# Mutations in a nanobody directed at a Paenibacillus metal-dependent hydrolase

The nanobody covered a surface of the target, a metal-dependent hydrolase from Paenibacillus, that was formed mainly by loops with some contribution from strands. Charged side chains lay there alongside tyrosines, methionines and other nonpolar residues. All structures and effects on binding described here were computed, and none was tested experimentally.

Target sequence: MVILPETAAESLAIRFMTYNIQHGMGMDASIDIERTAAVIADAGPDVVFLQEVDRFVSRSGGADQIKRLAELTGLPHAEFGRSIDLDGGEYGNGILSRYPLRRLALLELPGEEPRSALVCRAELSSDPEARQELHLIATHLDYGSERCQLDSALSIRQASKLWRGAPAVLGGDFNAMPGSSVLQELQNGEWRAAPGGLGIPTYPSTKPLCQIDYLLLNHSARWGETSVQAWTEREASDHLPLIMDAVLHF

Starting nanobody sequence: EVQLLESGGGEVQPGGSLRLSCAASGFTFSNAYMSWYRQAPGKQREWVSEIAMFDNTKYAESVKGRFTISRDNAKNTLYLQMSSLRAEDTAVYYCAKVLSSGLFGLPSHWGQGTLVTVKP

Computed backbone of the complex, before any changes:
């Protein structure tokens, strides 16, 4: 159970994680969602952007992985964004949060396989007069087509009316390196990597060589001190988690 | 049209080695997710190995340390180098194109298969 601050804070420190969890499959080829949850809990994030999440799929034992992760990590607020119907269940992206969430949209994105972006709003204070909100966008972009990646960036830009310059974080697996056209296109718009947040290898987990996972902040919001690091859990997925600590000023 | 054609199967003594090949055409090969599967007599088809973006590789526990997946992008060819072969490795081996690692177990296209027999 997460308890919101009783009074509105002037600023808030928040730990974000993005993690492609490979539906709980580790480098041993075993699906084990409890292991995934342990990695998340050990890192201690307040908000998690998840990619490759199964719900009710036979390969993962029919489990509702987003619900299981919320229970096991103690992050009680969870939303799921379907990308594909899969084997009687669903597969897609998720968000876990210590803060209450409201789903605002599920964007359909292009790819060889269908892709999506999940847009949520988190309530950072129990004081209704404070209206301290944070927008969260979780996604997993196409790997094989630069055009699909660019069209996805355009779709996310068009959805910015949902937060209208209020604080927002975009987290996900972009399947693209820092110098890619999609990263340039996002950063030509409202999105920025925190200082030091580019050039951090996240993939493959056992010998990280490339960054393809990102946490981006919207430039118009009042972000203070930040730090970014890869979490060095190498066996629970083929990606490392990426962690961003950020201070948000209201 | 996607086409996958396996070769290199045959009979081998226990402890021996074989290299399987899969000639691929009809798609952009170099970043494609490619896998090997096998099916022993009377058993369900099972995943063996995958090669993904940036040639990141994964292996089933039963073959880890003995099998090596690789590819030659200039020849559009996927390989499986098998060593320290055991009787339980006897199976028809299939090359498969997979949409992504997240859709593991759901290949979009299959080859015809090549038989590997490890003698008793």
């Amino acid at each position: 159970m997460v308890i919101l601050p009783e009074t509105a804070a002037e600023s808030l420190a928040i730990r974000f994680m993005t993690y492609n969890i490979q539906h709980g499959m580790g480098m041993d080829a075993s699906i084990d969602i409890e292991r995934t949850a342990a990695v998340i809990a050990d890192a201690g994030p307040d908000v998690v952007f998840l990619q490759e999440v199964d719900r009710f799929v036979s390969r993962s034992g029919g489990a509702d992985q987003i619900k299981r992760l919320a229970e096991l990590t103690g992050l009680p607020h969870a939303e799921f964004g379907r990308s594909i119907d899969l084997d009687g269940g669903e597969y897609g992206n998720g968000i876990l949060s210590r803060y209450p969430l409201r789903r605002l949209a599920l964007l359909e994105l292009p790819g060889e396989e269908p892709r999506s972006a999940l847009v949520c709003r988190a309530e950072l204070s129990s004081d209704p007069e404070a209206r301290q909100e944070l927008h969260l966008i979780a996604t997993h972009l196409d790997y094989g087509s630069e055009r699909c990646q660019l069209d996805s960036a355009l779709s996310i830009r068009q959805a910015s009316k949902l937060w209208r310059g209020a604080p927002a974080v975009l987290g996900g697996d972009f399947n693209a390196m820092p110098g890619s056209s999609v990263l340039q296109e996002l950063q030509n718009g409202e999105w920025r990597a925190a200082p030091g947040g580019l050039g951090i290898p996240t993939y493959p987990s056992t010998k990280p060589l490339c960054q393809i996972d990102y946490l981006l902040l919207n430039h118009s919001a009042r972000w203070g001190e930040t730090s970014v690091q890869a979490w060095t859990e190498r066996e629970a997925s083929d990606h490392l988690p990426l962690i961003m600590d950020a201070v948000l000023h209201f | 049209e996607v086409q996958l054609l396996e070769s290199g199967g045959g009979e081998v003594q226990p402890g021996g080695s074989l290299r399987l090949s899969c000639a691929a055409s009809g798609f952009t090969f170099s970043n494609a997710y490619m896998s090997w599967y096998r099916q022993a007599p009377g058993k369900q088809r099972e995943w063996v190995s995958e090669i993904a973006m940036f040639d990141n590789t994964k292996y089933a526990e039963s073959v880890k340390g003995r099998f090596t997946i690789s590819r030659d992008n200039a020849k559009n060819t996927l390989y499986l180098q098998m060593s320290s072969l055991r009787a339980e490795d006897t199976a028809v081996y299939y090359c498969a194109k997979v949409l992504s690692s997240g859709l593991f177990g759901l290949p979009s296209h299959w080859g015809q298969g090549t038989l590997v027999t490890v003698k008793p």

Residues were numbered sequentially along each chain, without an antibody numbering scheme. All three of the binder's complementarity-determining regions (CDRs) met the target: CDR1 at Tyr143, CDR2 around Gln22, Tyr203 and Asp238, and CDR3 around Arg59, Tyr91 and Glu113. Each design was made from the running best, initially the starting nanobody.

## Design 1: p.Lys58Gln, p.Leu99Asp and p.Phe104Gln

The predicted consequence of p.Lys58Gln, p.Leu99Asp and p.Phe104Gln was a loss in binding. In CDR2, Lys58 had formed a salt bridge with target Asp238 and a hydrogen bond with target Gln22. In CDR3, Leu99 and Phe104 had rested against target Glu112 and Met25, respectively.

The variant could not be placed reliably and was discarded. Removing the salt bridge, bringing an acid near Glu112 or losing the aromatic ring could each have contributed.

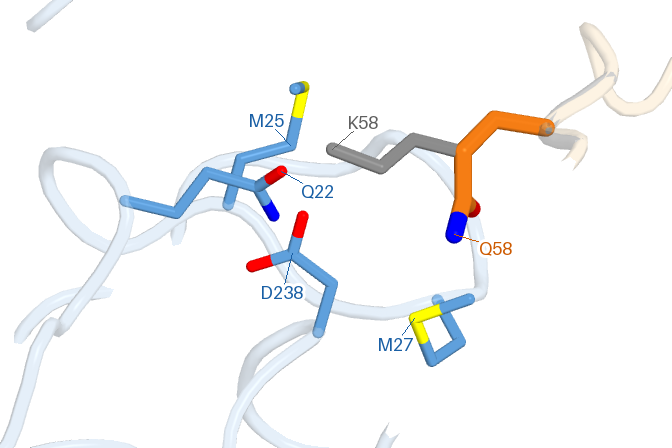
The p.Lys58Gln variant is laid onto the earlier design's pose, with the old side chain gray, the new one orange, and target Gln22, Met25, Met27 and Asp238 blue. Only one of the repeated predictions is pictured each time, with dashes for its possible hydrogen bonds; the discussion ignores those that don't recur across predictions.

## Design 2: p.Ala52Leu, p.Ser100Ile and p.Gly102Asp

Together, p.Ala52Leu, p.Ser100Ile and p.Gly102Asp were predicted to render the binder less potent and were not kept. Binder Ala52 in CDR2 had grazed target Tyr203, while in CDR3, Ser100 and the Gly102 backbone had hydrogen-bonded to target Glu113 and Arg59, respectively. No dependable complex emerged. Each mutation enlarged a small residue, so crowding was a possible cause.

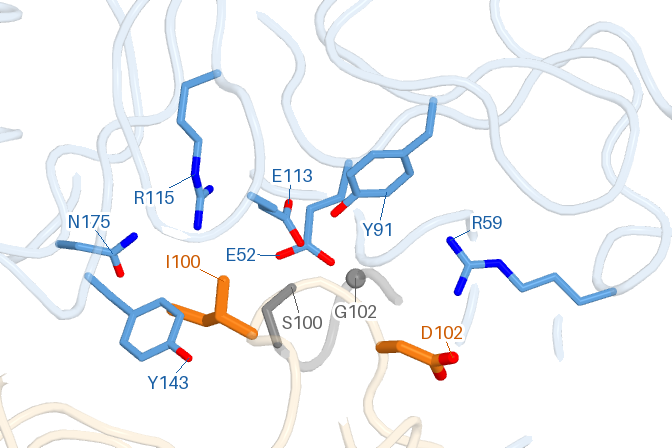
Binder p.Gly102Asp and p.Ser100Ile are shown with target residues including Arg59, Tyr91 and Glu113.

## Design 3: p.Met53Phe

When p.Met53Phe was evaluated, the result was a looser predicted binder, and the running best stood. Met53 in CDR2 had made only glancing contact with target Tyr143, Asn175 and Tyr203. A rigid ring may have fitted this space less well than a flexible chain, although the variant's placement was too uncertain to show it.

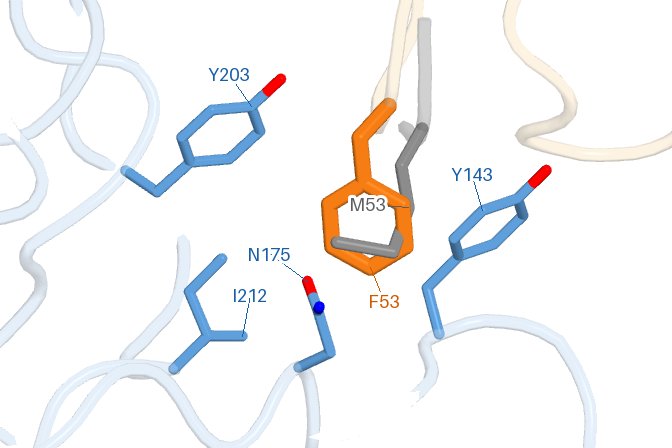
Binder p.Met53Phe is shown with target Tyr143, Asn175, Tyr203 and Ile212.

## Design 4: p.Tyr33Asp, p.Gly102Ser and p.Leu103His

Introducing p.Tyr33Asp, p.Gly102Ser and p.Leu103His weakened modelled binding, and the set was dropped. Tyr33 in CDR1 had leaned on target Tyr143. In CDR3, the Gly102 backbone had bonded to target Arg59, and Leu103 had nestled among target Ile84, Leu86, Tyr91 and Glu113. The more polar replacements may have disturbed this packing, but their contacts remained unresolved.

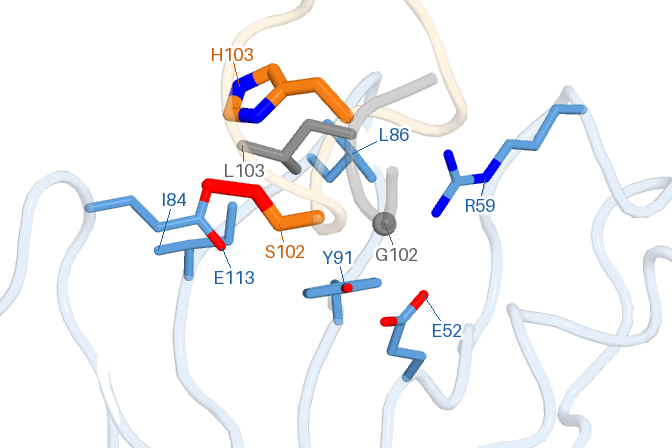
Binder p.Leu103His and p.Gly102Ser are shown with target residues including Arg59, Ile84, Leu86 and Tyr91.

## Design 5: p.Asn31Val and p.Ser101Asn

For p.Asn31Val and p.Ser101Asn, the computed effect on complex formation was a loss, and neither was retained. Asn31 in CDR1 had brushed target Tyr143, and Ser101 in CDR3 had sat at the edge of target Gln22, His23, Glu52 and Asp238. No trustworthy binding mode was found, and the earlier contacts did not explain the decline.

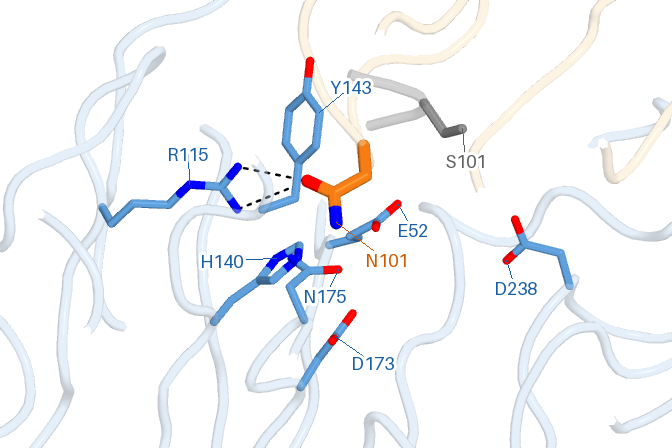
Binder p.Ser101Asn is shown with target residues including Glu52, His140 and Asp238.

## Design 6: p.Met53Arg

The mutation p.Met53Arg was predicted to make the binder far more potent. Where methionine had only skimmed the surface, Arg53 packed against target Tyr143 and Asn175 and hydrogen-bonded to the latter. Arginine probably suited this partly polar site because it combines a flexible stem with a hydrogen-donating tip.

Elsewhere, binder Lys58 shifted its packing from target Asp238 to Met27 while keeping its salt bridge, and binder Leu103 came away from target Ile84 and Tyr91. This design became the running best.

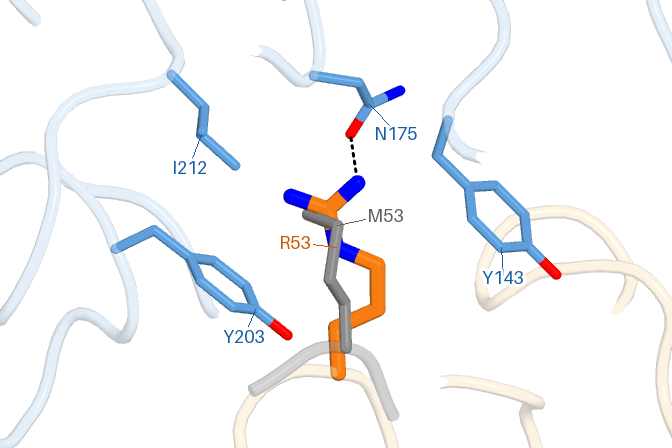
Binder p.Met53Arg is shown with target Tyr143, Asn175, Tyr203 and Ile212.

## Design 7: p.Asn31Ile, p.Lys58Arg and p.Ser100Pro

Evaluation of p.Asn31Ile, p.Lys58Arg and p.Ser100Pro gave a tighter predicted binder than the running best. Binder Ile31 settled against target Tyr143 and Gly144. Arg58 preserved lysine's links to target Gln22, Met27 and Asp238, extended its packing to Met25 and Ala29, and hydrogen-bonded to the Gly26 backbone. Pro100 exchanged serine's hydrogen bond to target Glu113 for packing against Tyr143.

Binder Ser101 gave up a bond to target Glu52 and engaged Arg59, Tyr91 and Glu113, while binder Arg53 and Leu99 lost contacts with target Tyr143. Broader packing or a stiffer CDR3 may have helped, but the contributions were not separated. All three mutations were carried forward.

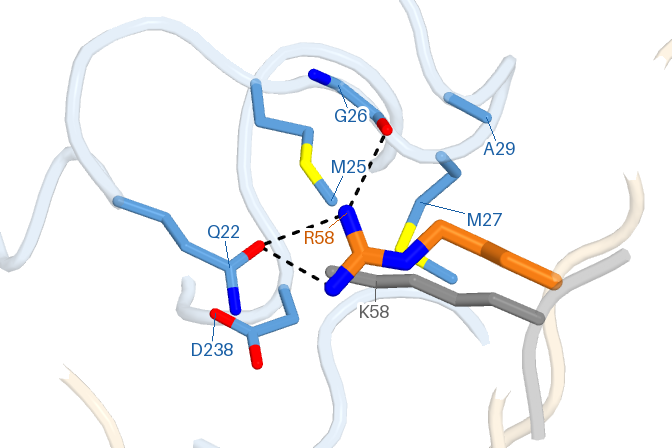
Binder p.Lys58Arg is shown with target Gln22, Met25, Gly26, Met27, Ala29 and Asp238.

## Design 8: p.Arg53Met

The reversion p.Arg53Met greatly weakened predicted binding. In the running best, Arg53 lay against target Tyr203, whereas the methionine variant had no well-defined position on the target. That packing alone hardly explained so large an effect, and attraction to the site's acidic residues may also have mattered. Arg53 was retained.

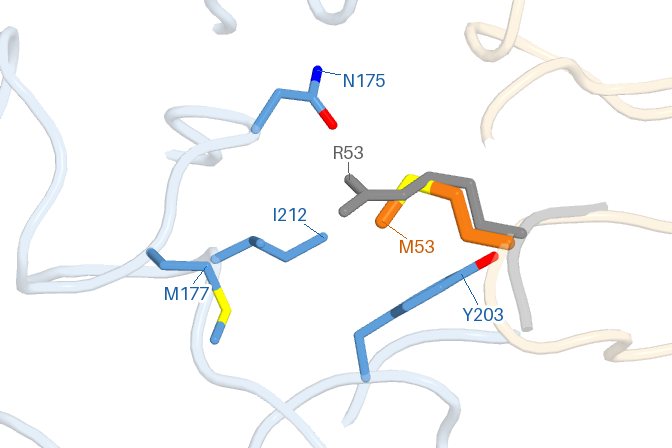
Binder p.Arg53Met is shown with target Asn175, Met177, Tyr203 and Ile212.

## Design 9: p.Asn56Ala, p.Pro100Ser and p.Leu103Ala

The modelled consequence of p.Asn56Ala, p.Pro100Ser and p.Leu103Ala was a large loss in binding, so none was kept. Asn56 in CDR2 had contacted target Pro204, and Pro100 had met target Tyr143. Leu103 had packed against target Gln22, with its backbone bonded to Arg59. The complex could not be modelled with confidence, leaving reduced packing and a more mobile CDR3 as possible explanations.

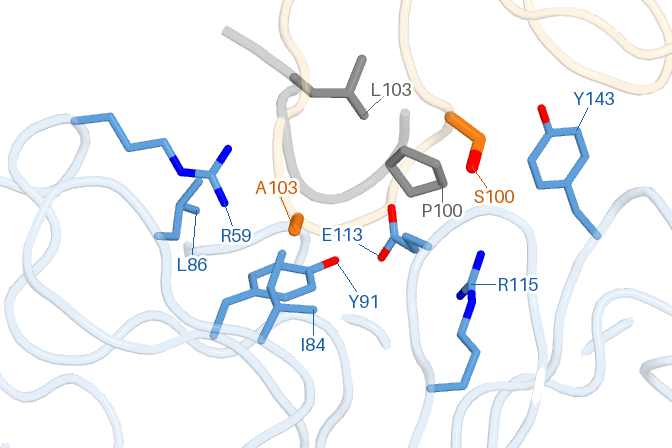
Binder p.Pro100Ser and p.Leu103Ala are shown with target residues including Arg59, Tyr91 and Tyr143.

## Design 10: p.Ala52Gly

On its own, p.Ala52Gly was predicted to leave the binder much less potent. Binder Ala52 had scarcely reached target Tyr203, and the variant yielded no reliable arrangement, so contacts did not account for the result. The methyl group may have supported the shape of CDR2, which glycine would loosen. Alanine stayed.

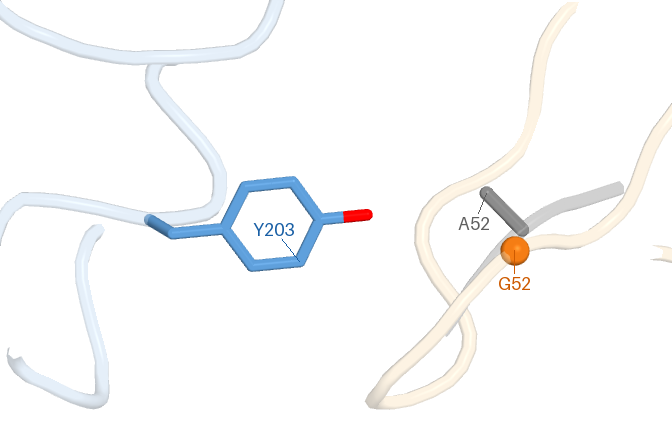
Binder p.Ala52Gly is shown with target Tyr203.

## Design 11: p.Tyr33Arg and p.Leu103Gly

With p.Tyr33Arg and p.Leu103Gly, the nanobody was a tighter predicted binder than the running best. Binder Tyr33 had by then only grazed target Tyr203, whereas Arg33 formed a salt bridge with target Asp238, a partner that binder Arg58 no longer engaged. Gly103 gave up leucine's packing against target Gln22 and its backbone bond to Arg59.

Nearby, the binder's Gly102 and Pro100 backbones gained hydrogen bonds to target Arg59 and Tyr91, respectively, and Ser101 reached target Ile84. Binder Ile31 lost contact with target Gly144. The new charge pair, a resettled CDR3 or both may have produced the gain. Both mutations were carried forward.

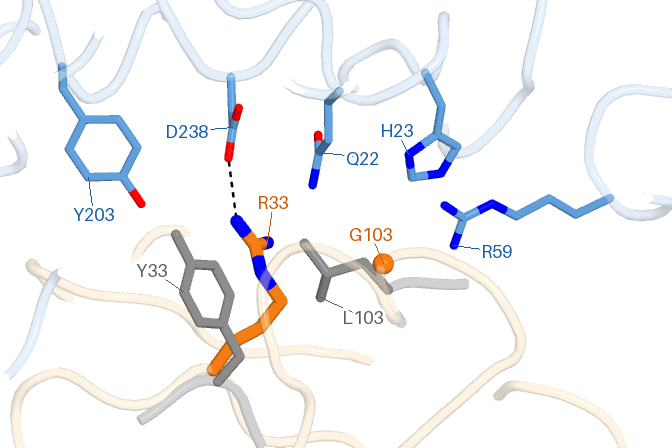
Binder p.Leu103Gly and p.Tyr33Arg are shown with target Gln22, His23, Arg59, Tyr203 and Asp238.

## Design 12: p.Arg58Asn, p.Gly103Asn and p.Phe104Pro

Combining p.Arg58Asn, p.Gly103Asn and p.Phe104Pro sharply weakened computed binding, and the running best stood. Arg58 had bonded to target Gln22 and Gly26 and lain along Met25 and Met27. Gly103 had made little contact, and Phe104 had covered target Met25 and Ile31. The variant's placement was uncertain, but the shorter side chains at 58 and 104 plausibly loosened the hold on this target loop.

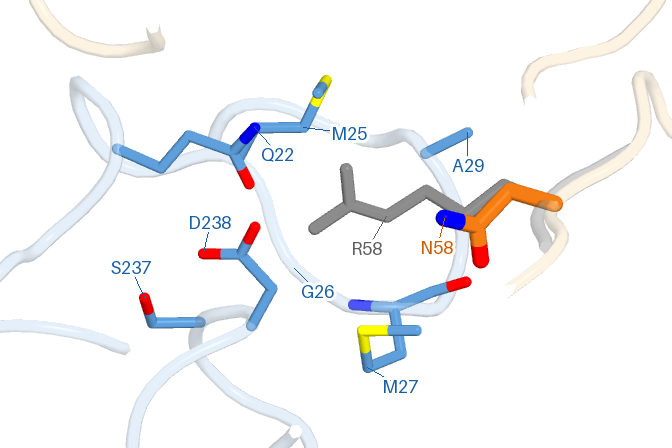
The p.Arg58Asn variant is laid onto the earlier design's pose, with target residues including Gln22, Met25, Gly26 and Met27.

## Design 13: p.Pro100Lys

The predicted effect of p.Pro100Lys on complex formation was a large loss. Lys100 formed a salt bridge with target Glu52 and packed against His140 and Tyr143, but proline's backbone hydrogen bond to target Tyr91 disappeared. Binder Ser101 and Phe104 also lost their packing against target Ile84 and Ile31, respectively. Accommodating the long side chain apparently cost CDR3 more than the salt bridge returned. Proline was retained.

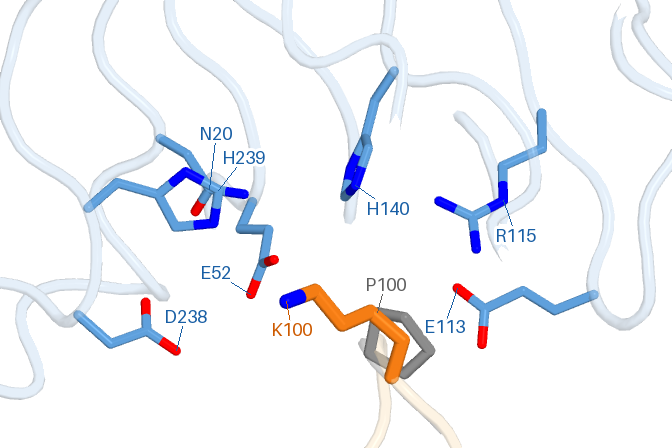
Binder p.Pro100Lys is shown with target residues including Glu52, Glu113 and His140.

## Design 14: p.Arg58Met

The mutation p.Arg58Met was predicted to render the binder less potent and was not adopted. Met58 lay against target Met25, Met27 and Ala29 but could not reproduce arginine's hydrogen bonds to Gln22 and Gly26, suggesting that nonpolar contact was an incomplete substitute. Elsewhere, binder Pro100 lost its bond to target Tyr91, binder Ile31 regained target Gly144, and a backbone bond to target Arg59 passed from Gly102 to Gly103.

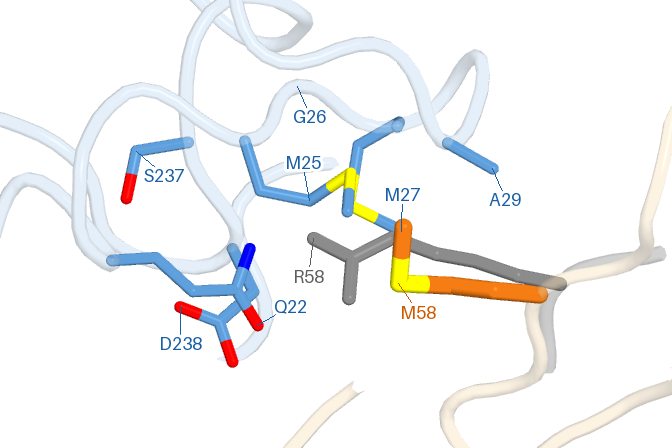
Binder p.Arg58Met is shown with target residues including Gln22, Met25, Gly26, Met27 and Ala29.

## Design 15: p.Arg53Met and p.Ser101Arg

Evaluating p.Arg53Met with p.Ser101Arg gave a far looser predicted binder, which was discarded. Either side chain at binder position 53 touched the target only lightly. Ser101 had hydrogen-bonded to target Arg59, Tyr91 and Glu113, whereas Arg101 kept only the packing against Ile84. Binder Leu99 came away from target Glu112 and Glu113, and Pro100 lost its bond to target Tyr91.

The bulky arginine may have displaced CDR3. However, p.Arg53Met alone had been very costly in design 8, so the loss could not be assigned to position 101.

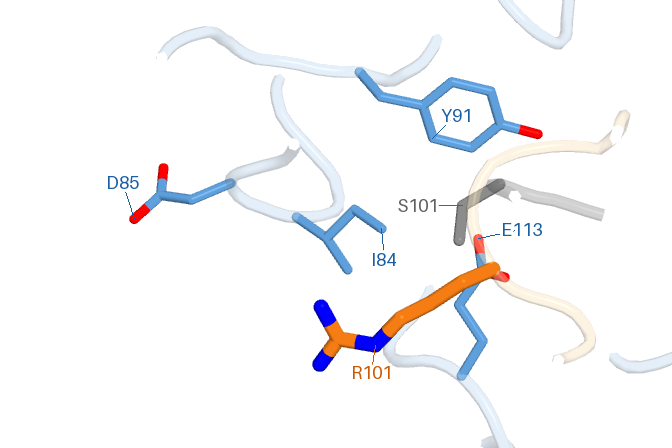
Binder p.Ser101Arg is shown with target Ile84, Asp85, Tyr91 and Glu113.

## The resulting nanobody

Design 11 was the best overall, with a confidently modelled interface and far better predicted binding than the starting nanobody. It carried p.Asn31Ile, p.Tyr33Arg, p.Met53Arg, p.Lys58Arg, p.Ser100Pro and p.Leu103Gly.

Final sequence: EVQLLESGGGEVQPGGSLRLSCAASGFTFSIARMSWYRQAPGKQREWVSEIARFDNTRYAESVKGRFTISRDNAKNTLYLQMSSLRAEDTAVYYCAKVLPSGGFGLPSHWGQGTLVTVKP

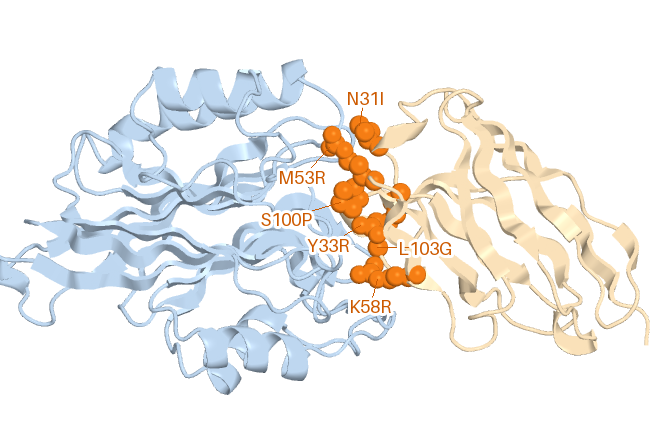
The whole final complex is shown with the target pale blue, the binder pale orange and the side chains that differ from the start as orange spheres.

## What this target wants from a binder

The predictions most clearly favored arginine at binder positions 53 and 58. At 53 it far outperformed methionine, although its light final contacts did not explain why. At 58 it combined packing against target Met25 and Met27 with hydrogen bonds to Gln22 and Gly26. A positive residue at 33 facing target Asp238, isoleucine at 31 against target Tyr143, and glycine at 103 were favored only within combinations.

In CDR3, the favored arrangement was a compact Pro100, Ser101 and Gly102 segment whose backbone bonded to target Arg59, Tyr91 and Glu113. It was flanked by binder Lys97, paired with target Glu112, and by packing from binder Leu99, Phe104 and Leu106. Binder Trp47 met target Ala29, and binder Phe54 and Asn56 covered the target loop around Pro204, although none of these supporting residues was tested alone.

The predictions argued against glycine at binder position 52, methionine or phenylalanine at 53, methionine at 58 and lysine at 100. More broadly, they favored preserving the backbone fit of CDR3 over adding a salt bridge that disturbed it.